Substitutions in a minibinder against the Pseudomonas protein PA2169

The target is a PA2169 family four-helix-bundle protein from Pseudomonas.

Target sequence: MIDRHETAKVLNGLVQTCKDGEEGFRTCAKAVLSPPLQELFEARAEECAASAEKLQSLVMELGDTPEDDTSIGGDMHRHWIDFKALVTGQNEKAILDECERGEDAAMEDYQKALDQPLPPAIREIVQVQYAGVIRNHGQIRALRESGRI

Starting binder sequence: SKKESKRALADFYQEVKDKLQSGIPKKEVIKFMKKKLKEAQKGIKTTDNPDERKGYEDMAYFIEMLIAFLEEEVEEEEAAAQ

The predicted pose of the binder on its target:
Amino acid sequence: MIDRHETAKVLNGLVQTCKDGEEGFRTCAKAVLSPPLQELFEARAEECAASAEKLQSLVMELGDTPEDDTSIGGDMHRHWIDFKALVTGQNEKAILDECERGEDAAMEDYQKALDQPLPPAIREIVQVQYAGVIRNHGQIRALRESGRI
Amino acid sequence: SKKESKRALADFYQEVKDKLQSGIPKKEVIKFMKKKLKEAQKGIKTTDNPDERKGYEDMAYFIEMLIAFLEEEVEEEEAAAQ
């Protein structure tokens, strides 16, 4: 098992991932015209926010300072989403493609965290969050491929 | 630093957004972005600070993405006008 400080670093990486996800889904919600998609993306943003809060509380219990901000890559991706929407008039397929790309990155981050020998109780929490990310990715892919019905 | 890099990306993007929304022609916005790209590329070559170099590299990458996308849009518009 990795020590408390190394565990906190892994969790803070995931806090940043969740903050990127929260803001990413909110940006996607603003970029689409479909009310059902807007509602779905807002709900996913709330899930990301809740996941970030849970991880932040664990970091504090471990005696470290929780991360509270997004990554540079996440900020860049959100600017890119906004730019595409501005130039193309909010093409829903293009926005869903970017949403799926963001979820691919989140899945990779969670998989890397779970490759670490985390304390069992913390690993269990991270696994539950990872399952949620996998589910969200599958929903977005299905919407992109089927046209949302 | 991370905060400085995020601020720089946001400031650059806000300038691009403001120009497009104010009706500045896309070709003029591309020219602006190419000027900013050259500034970032110069920073990559002249800095000896790895963190600053990474920031310039991120900026250059972002600007190149925007240029490529906007140039393609202009080409499609010109082709449609023929």
């Amino acid at each position: 098992m990795i020590d408390r400080h190394e565990t906190a670093k892994v969790l803070n990486g995931l806090v940043q991932t969740c903050k990127d996800g929260e803001e990413g889904f909110r940006t996607c919600a603003k970029a689409v015209l479909s009310p059902p998609l807007q509602e779905l993306f807002e709900a996913r943003a709330e899930e990301c926010a809740a996941s970030a809060e849970k991880l932040q509380s664990l970091v504090m219990e471990l005696g470290d300072t929780p991360e509270d901000d997004t990554s540079i890559g996440g900020d860049m991706h959100r600017h890119w989403i906004d730019f595409k929407a501005l130039v193309t008039g909010q093409n829903e397929k293009a926005i869903l493609d970017e949403c799926e790309r963001g979820e691919d990155a989140a899945m990779e981050d969670y998989q890397k965290a779970l490759d670490q020998p985390l304390p069992p109780a913390i690993r269990e929490i991270v696994q539950v969050q990872y399952a949620g990310v996998i589910r969200n990715h599958g929903q977005i892919r299905a919407l992109r491929e089927s046209g949302r019905i | 630093s991370k905060k400085e890099s995020k601020r720089a990306l946001a400031d650059f993007y806000q300038e691009v957004k403001d120009k497009l929304q104010s009706g500045i022609p896309k070709k003029e916005v591309i020219k602006f972005m190419k000027k900013k790209l050259k500034e970032a590329q110069k920073g990559i070559k002249t800095t000896d600070n790895p963190d600053e170099r990474k920031g310039y590299e991120d900026m250059a990458y972002f600007i190149e993405m925007l240029i490529a996308f906007l140039e393609e849009e202009v080409e499609e518009e010109e082709a449609a006008a023929q």

Every statement about binding here derives from a prediction of the interface, so structures and outcomes alike are computed rather than measured.

Candidate 1 changes the binder's Q to R at position 21 and F to V at position 62, and computed binding goes down. R21 preserves the contact with target L86, but in helix 3 the small valine gives up the phenylalanine's contacts with target M76, H79 and W80, the likelier cause. Binder K2 also loses its polar contacts. The starting sequence remains the working design.

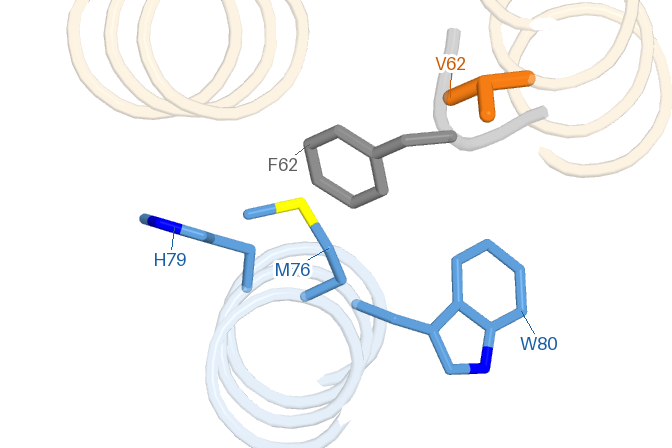
F to V at position 62 beside target M76, H79 and W80, with the old side chain gray, the new one orange and target residues blue. Throughout, dashed lines are the polar contacts of just the one model drawn; only those that persist from model to model count as bonds in the text.

Candidate 2 combines L to I at position 66 with F to E at position 69. Computed binding goes up. I66 rests against target W80 and F83, as leucine did. E69 no longer reaches target V87 and T88, but stays against W80, F83 and K84 and forms a salt bridge with that lysine. The charge pairing may explain the gain, although the substitutions are not tested separately. Both enter the working design.

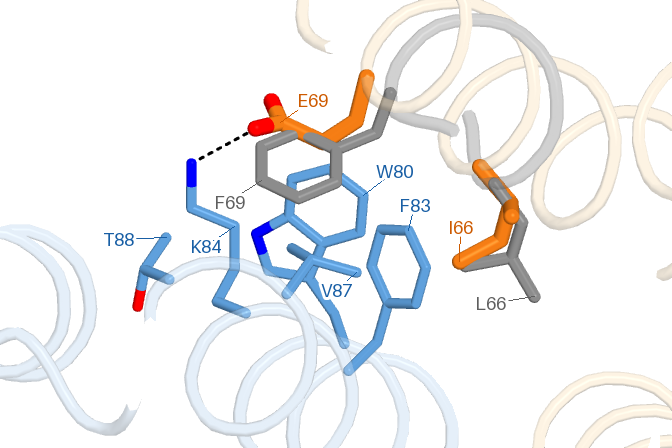
F to E at position 69 and L to I at position 66, with target W80, F83, K84, V87 and T88.

With M to L at position 33 and I to G at position 66, candidate 3 leaves computed binding about level. Position 33, in helix 2, has no persistent target contact. Glycine only grazes target W80 and F83, and the binder's E69 salt bridge disappears, but new contacts from binder L9, V16 and F62 may compensate. Neither substitution is kept.

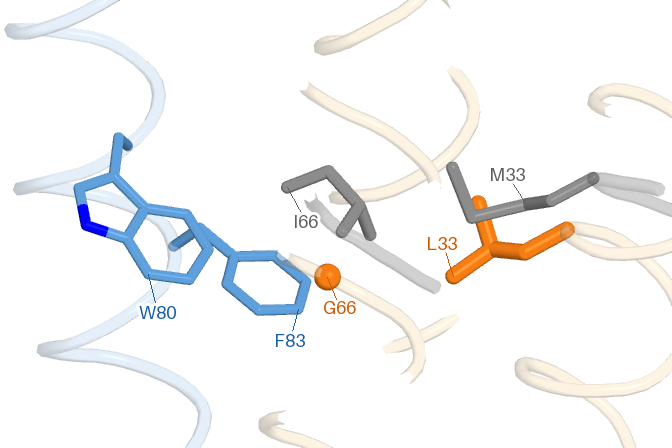
I to G at position 66 and M to L at position 33, with target W80 and F83.

Candidate 4 carries Y to L at position 13 and E to F at position 69, and computed binding goes down sharply. The binder cannot be placed reliably, so its new contacts are unknown. In the working design, Y13 of helix 1 lies against target H79, D82 and F83 and hydrogen bonds to D82 and the F83 backbone. Leucine lacks both ring and hydroxyl, and phenylalanine offers no charge to target K84.

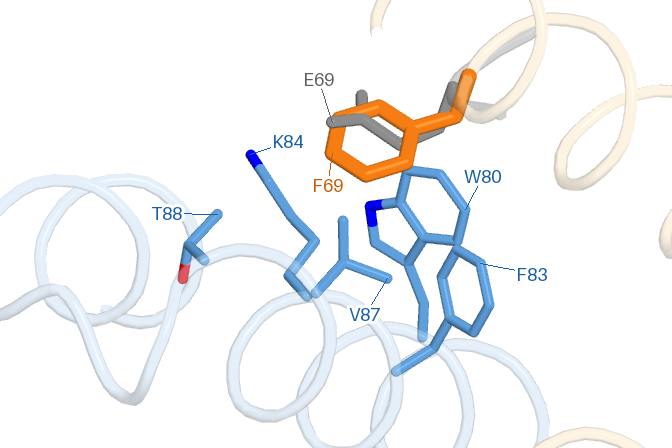
E to F at position 69, with target W80, F83, K84, V87 and T88.

In candidate 5, K to R at position 6 and M to I at position 65 send computed binding far down. No dependable complex emerges. Binder K6 normally forms salt bridges with target D69 and D75 and hydrogen bonds to T70, while binder M65 meets target W80. Arginine preserves the charge, so the shape of either new side chain may be responsible.

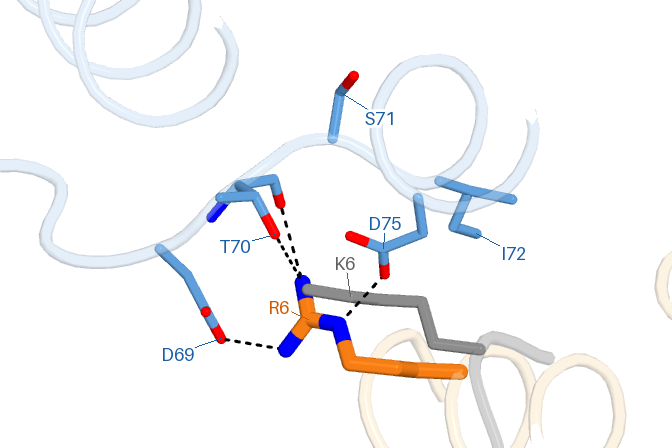
K to R at position 6, with target D69, T70, S71, I72 and D75.

Candidate 6 pairs Y to L at position 13 with M to Y at position 65. Computed binding goes down steeply, and the binder's placement is uncertain. The hydroxyl that faces target D82 is removed, while a rigid ring replaces the flexible methionine beside target W80. Either could contribute.

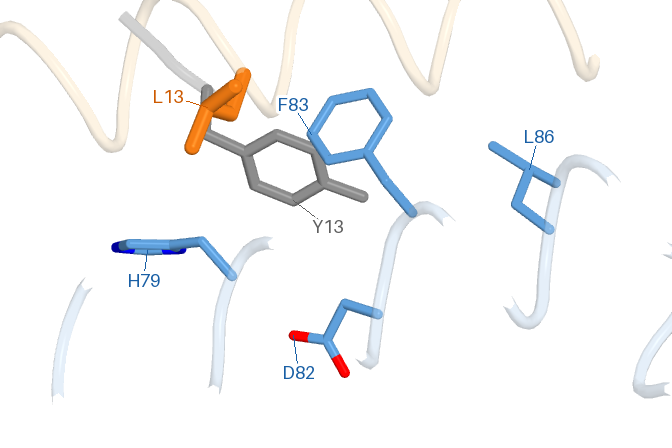
Y to L at position 13, with target H79, D82, F83 and L86.

Candidate 7 makes one substitution, S to T at position 5, and computed binding is essentially unchanged. Both side chains touch target I72, so the extra methyl group appears to add little. The working design keeps serine.

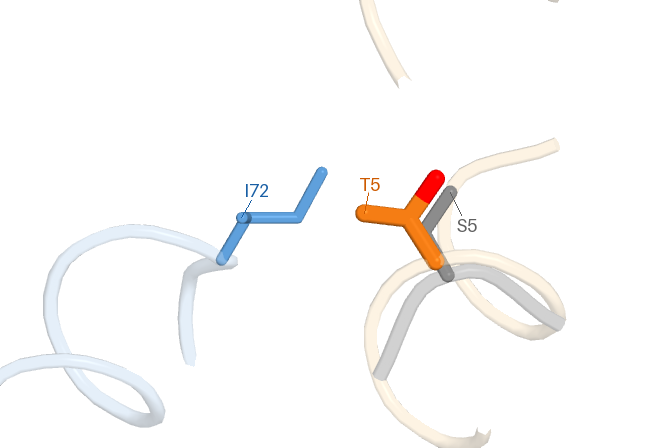
S to T at position 5, with target I72.

For candidate 8, A to Q at position 10 accompanies Y to L at position 13, and computed binding goes far down. No trustworthy arrangement is predicted. Binder A10 only brushes target H79, and glutamine might crowd that spot. However, all three candidates containing L13 fare alike, which points to the missing tyrosine without isolating it.

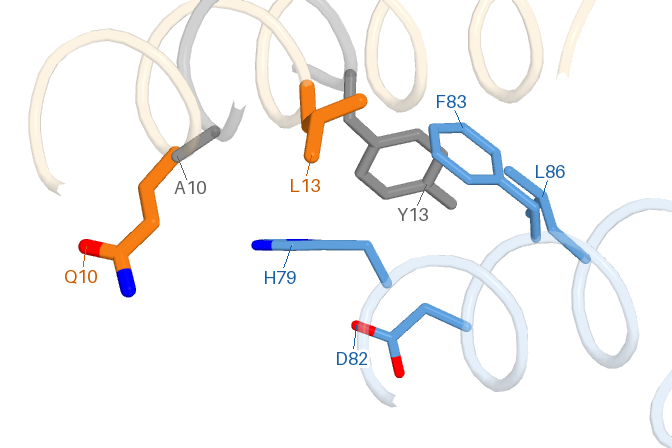
Y to L at position 13 and A to Q at position 10, with target H79, D82, F83 and L86.

Candidate 9 introduces Y to F at position 13 and E to L at position 69. Computed binding goes down by a large margin. F13 still meets target H79 but loses the hydrogen bonds and packing with D82 and F83. L69 gains target V87 while forfeiting the K84 salt bridge. Added nonpolar contact seems a poor exchange for these polar interactions.

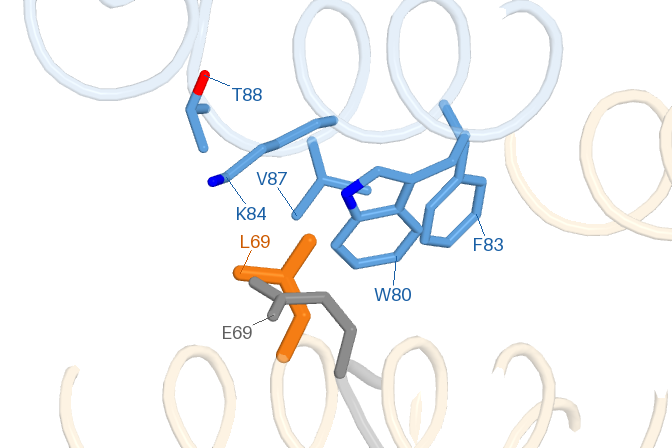
E to L at position 69, with target W80, F83, K84, V87 and T88.

With K to Y at position 2 and D to E at position 58, computed binding goes down in candidate 10. Binder K2 hydrogen bonds to target Q16 and the T70 backbone and leans on I72, whereas tyrosine merely skims this region. E58 retains the contact with target I72, making the lost lysine the more plausible cause.

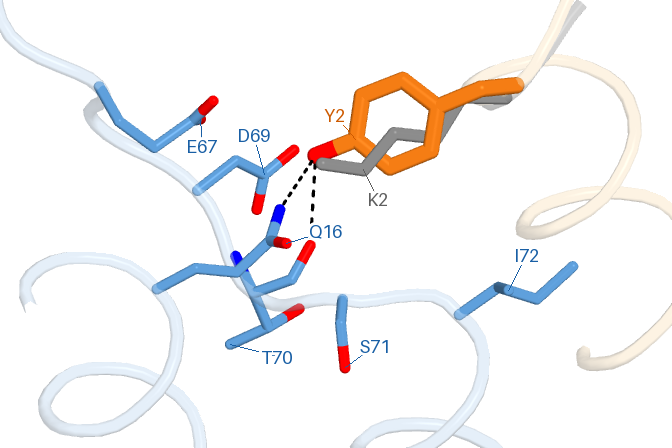
K to Y at position 2, with target Q16, E67, D69, T70, S71 and I72.

Candidate 11 has Y to F at position 13 and I to M at position 66, and computed binding goes down. M66 maintains contact with target W80 and F83, but F13 again holds only target H79. The salt bridges from binder K17 to target D82 and binder E69 to target K84 also vanish. The tyrosine hydroxyl may help seat this part of the interface.

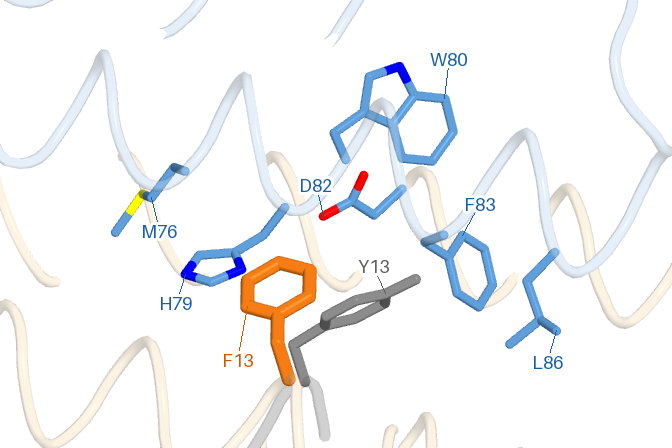
Y to F at position 13, with target M76, H79, W80, D82, F83 and L86.

Candidate 12, still built on candidate 2, changes D to H at position 58, and computed binding goes up. Both residues contact target I72, and binder L9 loses its contact with target M76, so the contacts do not explain the gain. A largely neutral ring may suit this nonpolar patch better than a carboxylate. H58 joins the working design.

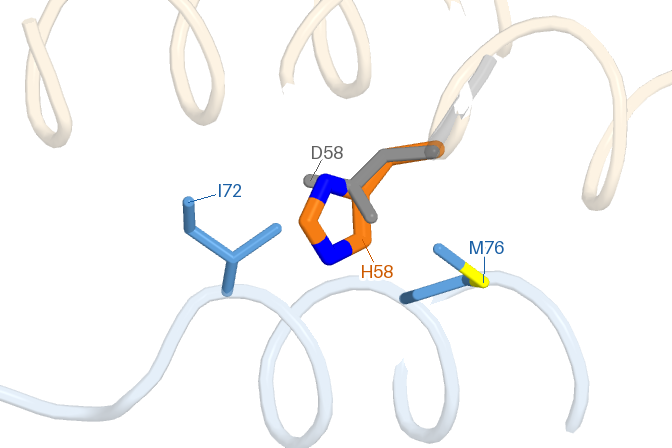
D to H at position 58, with target I72 and M76.

In candidate 13, L to I at position 9 and E to F at position 69 take computed binding down sharply. I9 gains target M76, and F69 spreads across target W80, F83, K84, V87 and T88, but the K84 salt bridge is gone. This again suggests that charge pairing matters more here than breadth of contact, though I9 may share the responsibility.

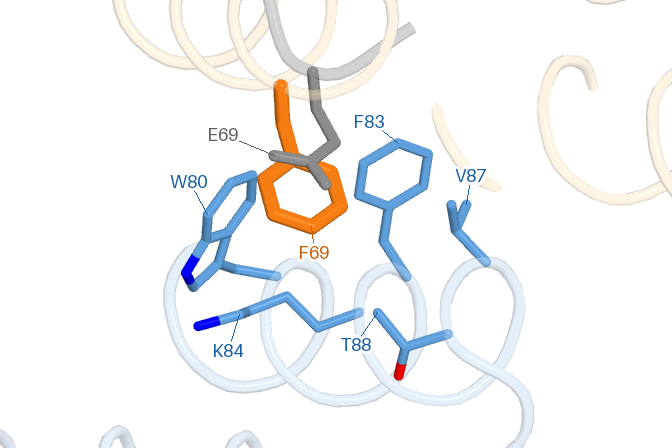
E to F at position 69, with target W80, F83, K84, V87 and T88.

Candidate 14 joins K to Y at position 17 with H to L at position 58. Computed binding goes down. Y17 lies against target L86 but cannot replace the salt bridge to target D82, which also loses its hydrogen bond with binder Y13. Position 58 shifts from target I72 to M76. The disruption around D82 is a plausible explanation, and neither substitution is retained.

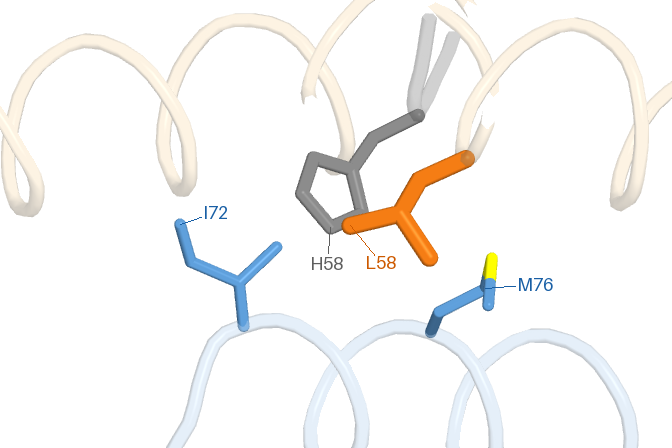
H to L at position 58, with target I72 and M76.

Candidate 15 brings F to I at position 12 and E to Q at position 73, and computed binding goes up. Neutral Q73 settles against target V87, which the glutamate hardly reaches. Position 12 has no lasting target contact in either form, but could act indirectly, since binder L9 and V16 now meet target M76 and F83, respectively. Both substitutions are carried forward, their separate shares unknown.

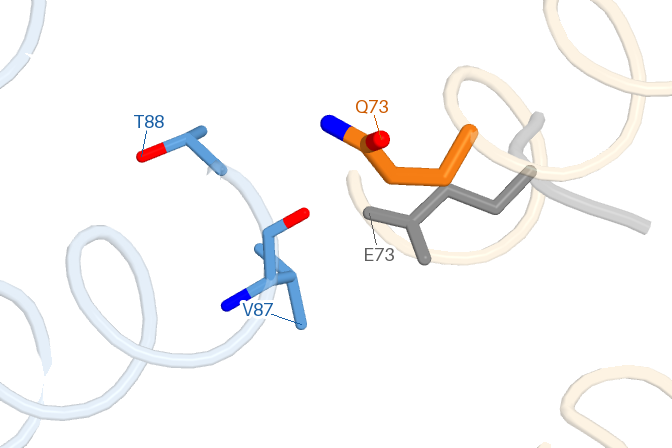
E to Q at position 73, with target V87 and T88.

After H to Y at position 58 and Q to K at position 73, computed binding holds roughly steady in candidate 16. Y58 adds target G73 to the histidine's contacts with I72 and M76, while K73 largely withdraws from target V87. The effects may cancel or may each be small, and the working design stands.

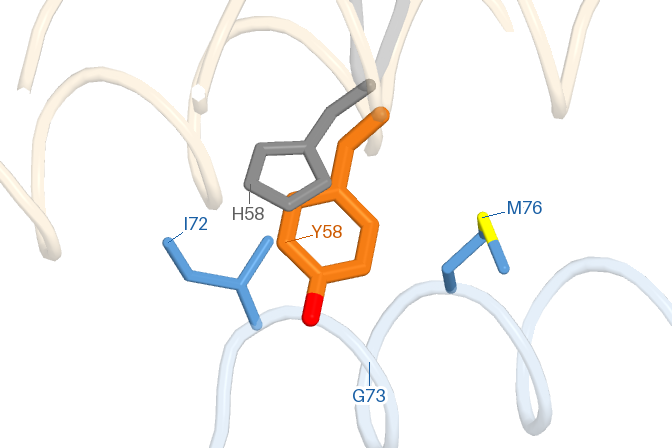
H to Y at position 58, with target I72, G73 and M76.

The best design overall is candidate 15, whose computed binding is far above the starting design's and whose interface is predicted with confidence. It carries I12, H58, I66, E69 and Q73.

Final binder sequence: SKKESKRALADIYQEVKDKLQSGIPKKEVIKFMKKKLKEAQKGIKTTDNPDERKGYEHMAYFIEMIIAELEEQVEEEEAAAQ

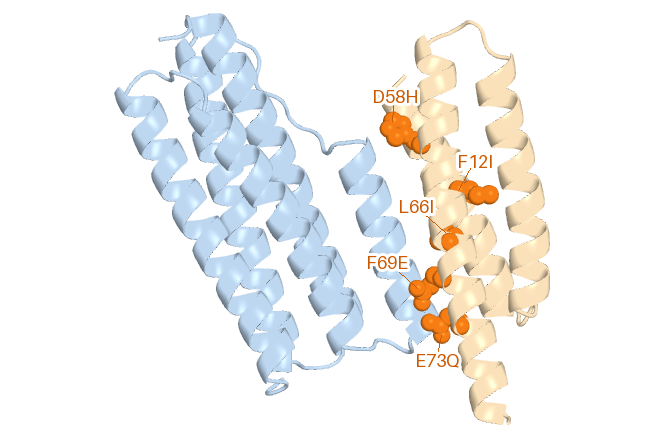
The final complex, with the target pale blue, the binder pale orange and side chains that differ from the start as orange spheres.

Against this target, the predictions favor polar anchors along binder helix 1: lysine at position 2 for the target T70 backbone, lysine at 6 for target D69 and D75, and tyrosine at 13 with lysine at 17 for target D82. Along helix 3, they favor covering target I72, M76, H79, W80 and F83 with histidine rather than aspartate at 58, phenylalanine at 62, methionine at 65 and isoleucine at 66, although 66 appears tolerant. Glutamate at 69 pairs with target K84, and neutral glutamine at 73 suits target V87. On evidence drawn mostly from paired substitutions, the predictions argue against replacing binder Y13, shrinking F62, exchanging the anchoring lysines or making position 69 hydrophobic.